The starting design is a 118-residue nanobody with no settled place on its target: the modelling cannot say with confidence how it sits. That target is a Bacteroidota cAMP-binding domain, of the kind found in CRP and in the regulatory subunits of cAMP-dependent protein kinases. Nothing here is measured; every structure and outcome is computed.

The target sequence: MIDNFERFITSETACTKDEVKLICSLATEKKLRRRQLLMHEGEVCRFKAFVIKGLLRTYRTGDDGAEYNMRFAVENGWMLDTESYNSQLPSKYNIEALEDTAVLLWSRETMDKIFEAVPAFRSYSEKLKTSSHDANLNRILMNISYTAEEKYQEFVTSFPDVFRRIPLHMVASYLGVSRETLSRIRHAQLKRQKEFNDNGQQ

The starting nanobody: QVKLEESGGGLVQAGGSLRLSCAASGSISSIDSMGWFRQAPGKEREFVADITWDSGITYYADSVKGRFTIYRDNYKNTVYLQMNSLKPEDTAVYYCNAEEIAAEPDYWGQGTQVTVSS

Residues are numbered sequentially along each chain, without an antibody numbering scheme. Each step makes one or more substitutions in the best design so far.

Step 1. Would you expect predicted affinity to go up or down with Y to R at position 59, I to M at position 101 and A to Q at position 102?

Prediction: Down. Position 59 lies in the binder's CDR2 loop, and the others are in CDR3. Neither version has a reliable pose, so contacts cannot explain the loss, and this step alone cannot assign it to one substitution.

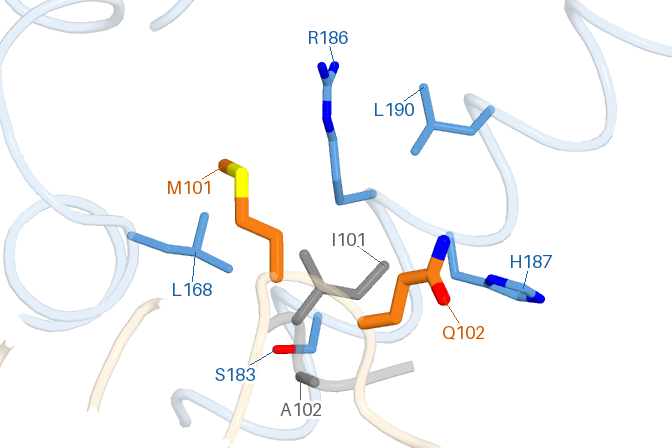
A to Q at position 102 and I to M at position 101, with the old binder laid onto the new pose, old side chains in gray, new in orange, and target residues including L168, S183 and R186 in blue. Here and below, any dashes link polar atoms that lie close in one sampled model; a bond that most other predictions lack is treated as absent in the text.

Step 2. Is modelled binding increased, decreased or unchanged by D to T at position 106?

Prediction: Decreased. Threonine removes a negative charge from CDR3. That charge may be useful, but with the binder still unplaced, no partner can be named for it.

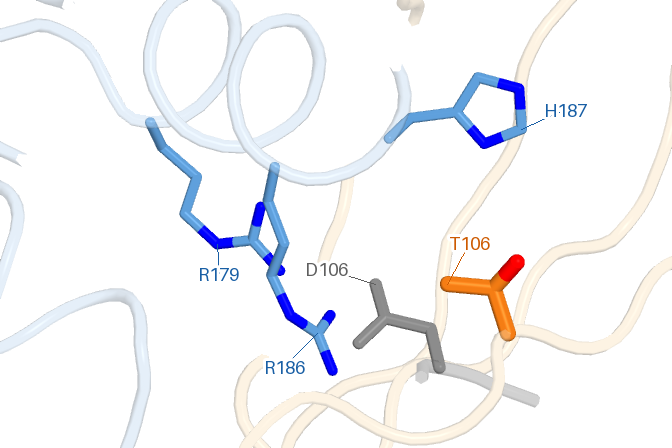
D to T at position 106, with target residues R179, R186 and H187.

Step 3. In which direction does A to S at position 102 push predicted binding?

Prediction: Downward. Serine adds just a hydroxyl to this CDR3 side chain. The position may prefer something nonpolar, though there is no dependable pose to check that against.

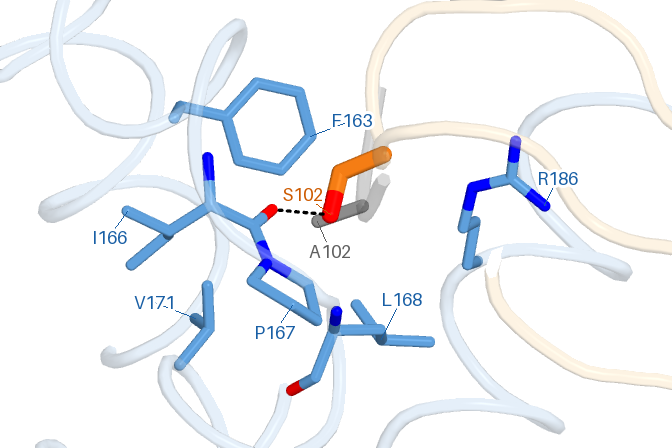
A to S at position 102, with target residues including F163, I166 and L168.

Step 4. What is your guess for A to L at position 103: does computed affinity go up or down?

Prediction: Down. Leucine puts more hydrophobic bulk on CDR3 without settling the binder into place. The structural reason for the drop remains unclear.

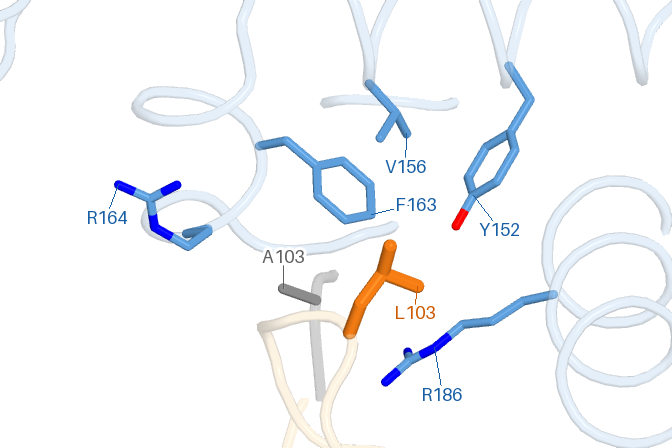
A to L at position 103, with target residues including V156, F163 and R164.

Step 5. How would you classify predicted binding after Y to R at position 59 alone: increased, decreased or unchanged?

Prediction: Unchanged, or nearly so. Trading an aromatic ring for a positive charge in CDR2 leaves the pose uncertain. This suggests that the loss in step 1 involves the CDR3 substitutions, alone or together with the arginine. The starting design remains the best so far.

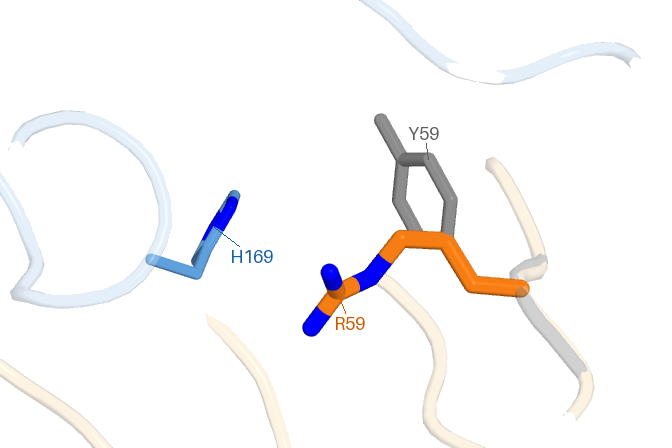
Y to R at position 59, with the old binder laid onto the new pose and target residue H169 drawn.

Step 6. Which way does D to N at position 32 push modelled binding?

Prediction: Upward. Replacing a carboxylate with a neutral amide of similar size gives the binder a credible pose. Its N32, in CDR1, hydrogen-bonds to target R34 and rests against target P167. Aspartate might seem the natural partner for an arginine, but a plausible reading is that its short, charged side chain is costly to shield from water beside a proline ring. The substitution is carried forward.

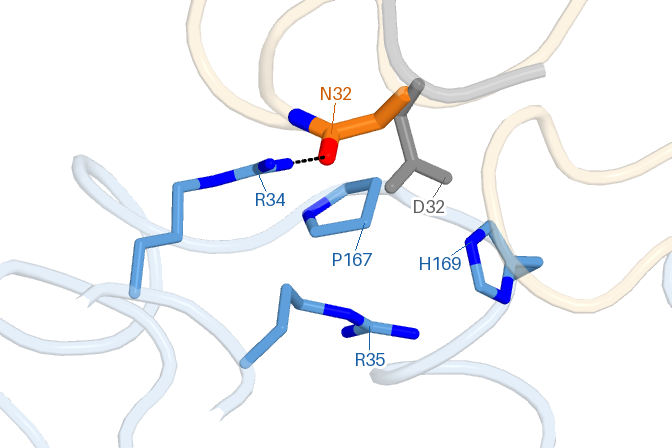
D to N at position 32, with target residues R34, R35, P167 and H169.

Step 7. Do you think T to D at position 52 sends predicted affinity up or down?

Prediction: Down, by a lot. In CDR2, the binder's T52 lies against target H169. With aspartate there, the whole pose becomes uncertain. Perhaps this version of the interface cannot accommodate a charge where threonine packs.

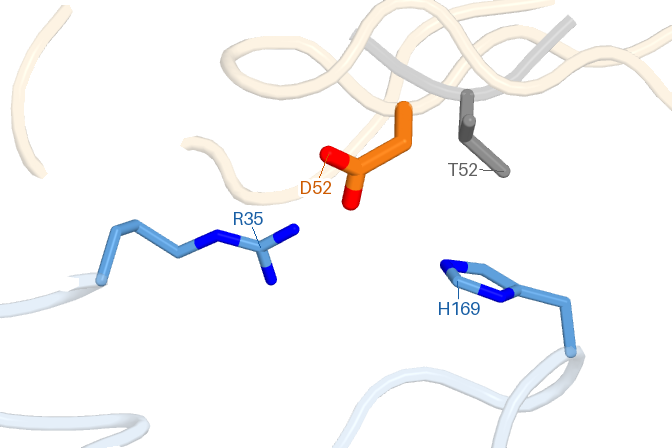
T to D at position 52, with target residues R35 and H169.

Step 8. Is computed binding increased, decreased or unchanged by Y to Q at position 59, E to W at position 100 and E to T at position 104?

Prediction: Decreased, sharply. Beforehand, the binder's Y59 packs against target H169 and R179, while its CDR3 residues E100 and E104 only graze target P167 and R186, respectively. Afterward, no reliable pose remains. Losing the tyrosine ring, adding a bulky tryptophan or removing negative charge near target arginines could each contribute.

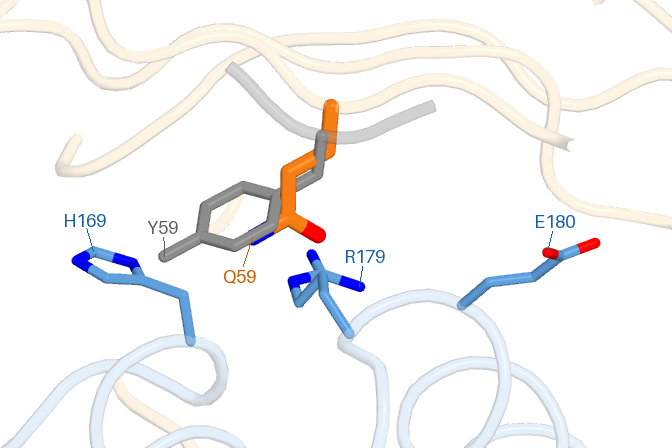
Y to Q at position 59, with target residues H169, R179 and E180.

Step 9. In which direction does I to N at position 57 move predicted binding?

Prediction: Downward. The binder's I57, in CDR2, leans on target E67, and asparagine turns that contact into a hydrogen bond. The backbone of binder E104 also gains a hydrogen bond to target R186. However, binder Y59 loses its packing against target H169 and R179, and the new polar contacts apparently do not make up for the lost fit.

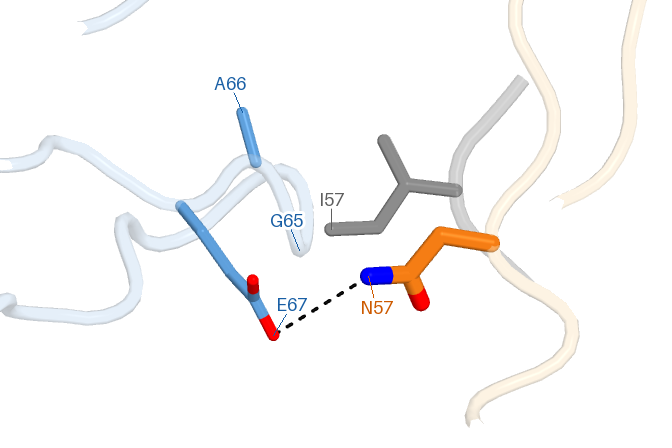
I to N at position 57, with target residues G65, A66 and E67.

Step 10. Would you call expected affinity up or down after T to Q at position 52, I to M at position 101 and D to Y at position 106?

Prediction: Down, steeply. Each replaced binder residue has a role: T52 sits against target H169, I101 against target R164, R165 and I166, and D106 forms a salt bridge with target R186. The variant cannot be placed with confidence. Tyrosine cannot keep that salt bridge, which is one likely cost, but the effects are not separable.

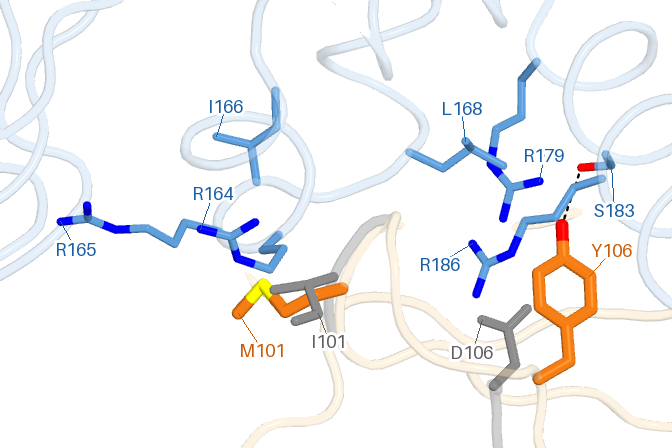
I to M at position 101 and D to Y at position 106, with target residues including R164, R165, I166 and R186.

Step 11. Does I to S at position 101 leave modelled binding increased, decreased or unchanged?

Prediction: Increased, greatly. Isoleucine covers target R164, R165 and I166, but its side chain cannot hydrogen-bond. Serine keeps contact with R165 and hydrogen-bonds to the backbone of R164. Nearby, binder A103 gains a backbone-to-backbone hydrogen bond with target F163, and the binder's framework residue E44 gains a hydrogen bond to target H187.

The smaller, polar side chain probably lets CDR3 lie closer along the target's main chain. The best design so far now carries N32 and S101.

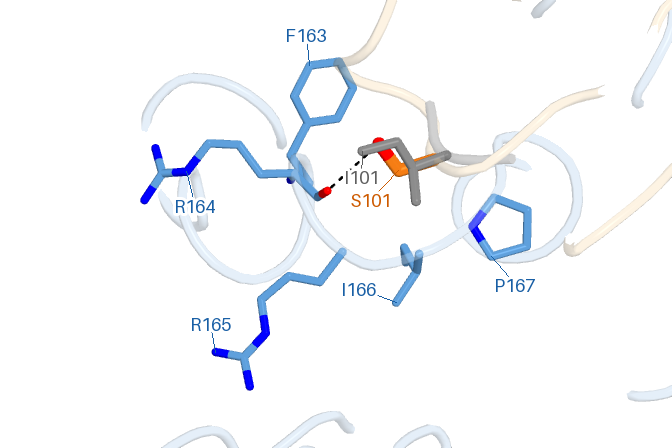
I to S at position 101, with target residues including F163, R164, R165 and I166.

Step 12. With the binder's S101 in place, which way does I to N at position 57 push predicted binding?

Prediction: Downward, and far. Where isoleucine packs against target E67, asparagine now hardly reaches it, and binder D54 loses its salt bridge with target R35. Here, as in step 9, a neighboring CDR2 contact suffers, suggesting that a hydrophobic residue at 57 helps seat the loop.

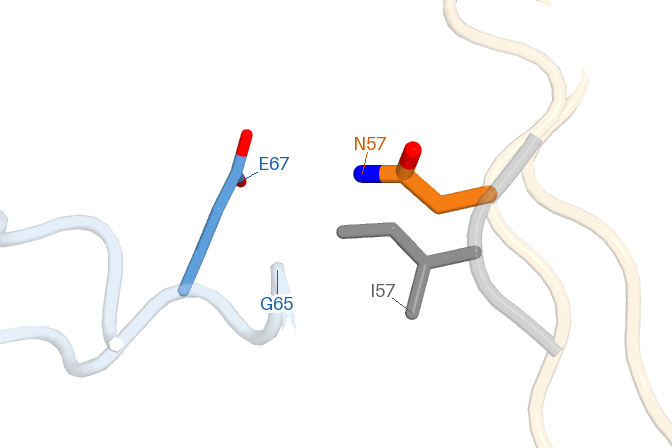
I to N at position 57, with target residues G65 and E67.

Step 13. What is your view of T to D at position 52 on the best design so far: is computed affinity up or down?

Prediction: Up. Aspartate preserves threonine's packing against target H169, adds a hydrogen bond to it and forms a salt bridge with target R35. Binder S101 also gains packing against target R164.

The same substitution causes a large predicted loss in step 7, and the only sequence difference is at binder position 101. Serine there may seat the binder so that the carboxylate can reach its partners. D52 is kept, alongside N32 and S101.

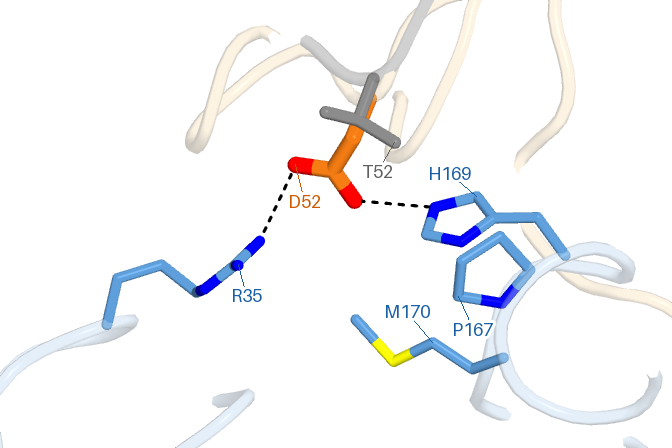
T to D at position 52, with target residues R35, P167, H169 and M170.

Step 14. Is predicted binding increased, decreased or unchanged by S to G at position 30, I to L at position 57 and D to E at position 106?

Prediction: Increased. Each position keeps its contact. Binder G30, in CDR1, brushes target R34, binder L57 rests on target E67, and binder E106 holds the salt bridge with target R186. Meanwhile, binder E99 loses its packing against target L168 and its salt bridge with target R179.

The contacts do not explain the gain, and no single substitution can claim it, although the hydrophobic character at 57 and the charge at 106 both survive. All three are carried forward.

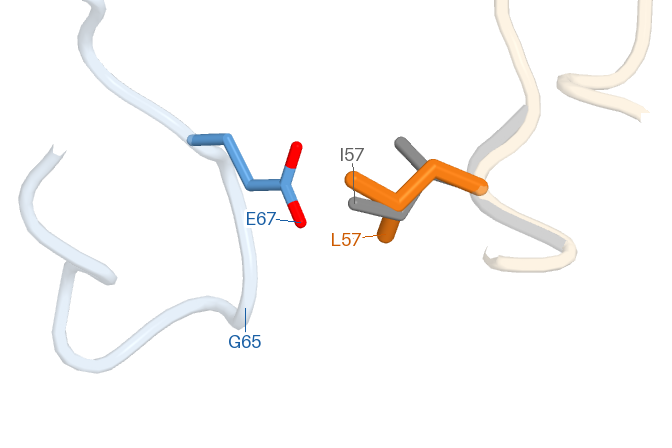
I to L at position 57, with target residues G65 and E67.

Step 15. In which direction does N to K at position 32 push modelled binding?

Prediction: Nowhere much; it stays about level. Lysine still lies against target P167, but hydrogen-bonds to the backbone of target R165 in place of asparagine's bond to target R34. This looks like an even trade, with the long side chain perhaps carrying its charge clear of the proline. The binder keeps N32.

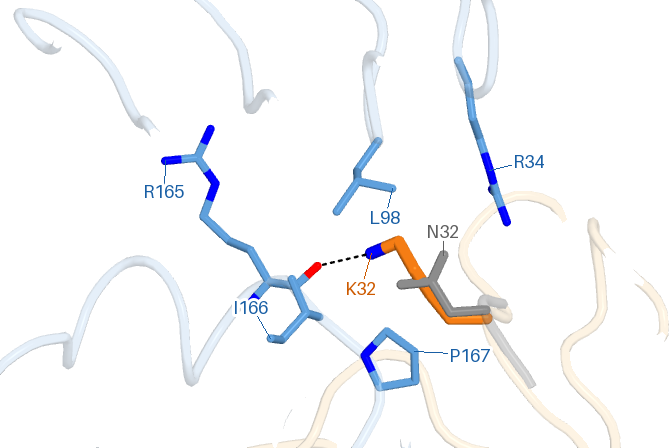
N to K at position 32, with target residues including R34, R165 and P167.

Step 16. Do you expect predicted affinity to go up or down with S to G at position 29, S to E at position 101 and A to M at position 102?

Prediction: Down, heavily. The binder no longer has a trustworthy pose. Its S29 only skims target R34, but its S101 hydrogen-bonds to the backbone of target R164. Its A102 nestles against target F163 and L168 and uses its own backbone to hydrogen-bond with target I166 and R186. Longer side chains probably crowd this close-fitting stretch of CDR3, though the step does not isolate a cause.

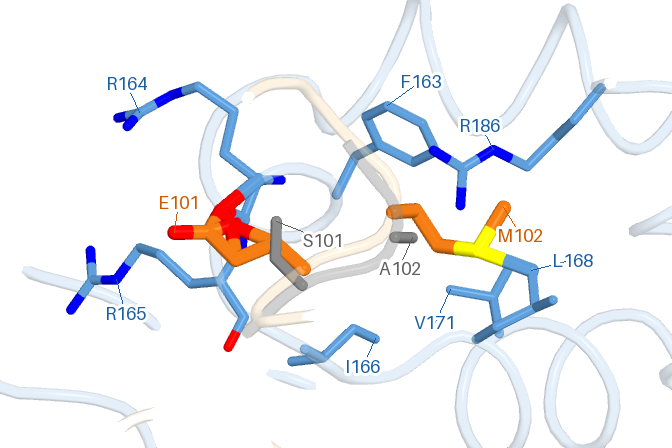
A to M at position 102 and S to E at position 101, with target residues including F163, R164, L168 and R186.

Step 17. How would you classify computed binding after S to A at position 29: increased, decreased or unchanged?

Prediction: Essentially unchanged. Either residue makes only glancing contact with target R34, so the hydroxyl at this CDR1 position seems to contribute little. The substitution is not kept.

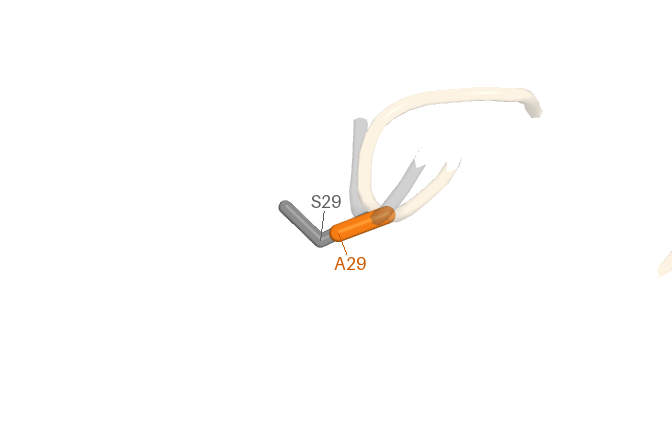
S to A at position 29, with no target residue close enough to be drawn.

The overall best is the design from step 14, which has a confidently modelled interface and is predicted to bind far better than the start. It carries S to G at position 30, D to N at position 32, T to D at position 52, I to L at position 57, I to S at position 101 and D to E at position 106.

Its sequence: QVKLEESGGGLVQAGGSLRLSCAASGSISGINSMGWFRQAPGKEREFVADIDWDSGLTYYADSVKGRFTIYRDNYKNTVYLQMNSLKPEDTAVYYCNAEESAAEPEYWGQGTQVTVSS

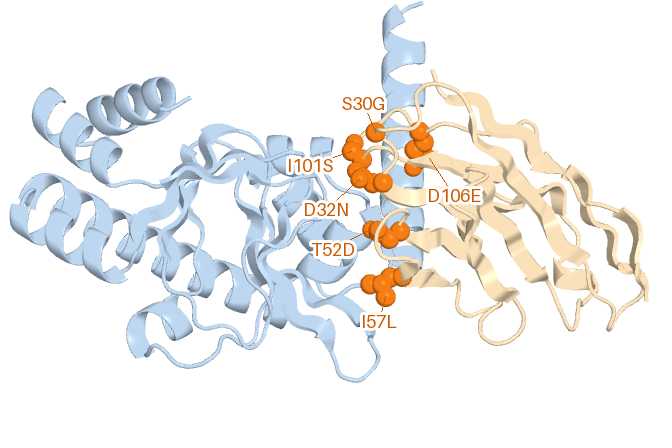
The whole final complex, with the target in pale blue, the binder in pale orange and the side chains that differ from the start as orange spheres.

So what does this target want from a binder? The predictions favor a CDR3 with small side chains that can lie along the target's backbone from F163 to I166. That means serine at binder position 101 and alanines at 102 and 103, which combine close packing with main-chain hydrogen bonds.

They also favor acidic residues placed to meet a largely basic surface. In the final model, binder D52 pairs with target R35, D54 with target R34 and R35, D50 with target R179, and E99 and E106 with target R186. The binder's framework joins in, with E44 reaching target H187 and K191, and F47 lying against target R179, E180 and S183. In CDR2, the favored design has hydrophobic leucine at 57 and keeps tyrosine at 59 against target H169 and R179. In CDR1, asparagine and lysine serve about equally at 32, beside target P167.

The predictions argue against aspartate at binder position 32, asparagine at 57, bulk at 101 through 103, serine at 102 and loss of the acid at 106, though some of that evidence comes from combined substitutions or uncertain poses. Even a well-matched charge depends on its setting: aspartate at 52 is favored with serine at 101 and strongly disfavored with isoleucine there.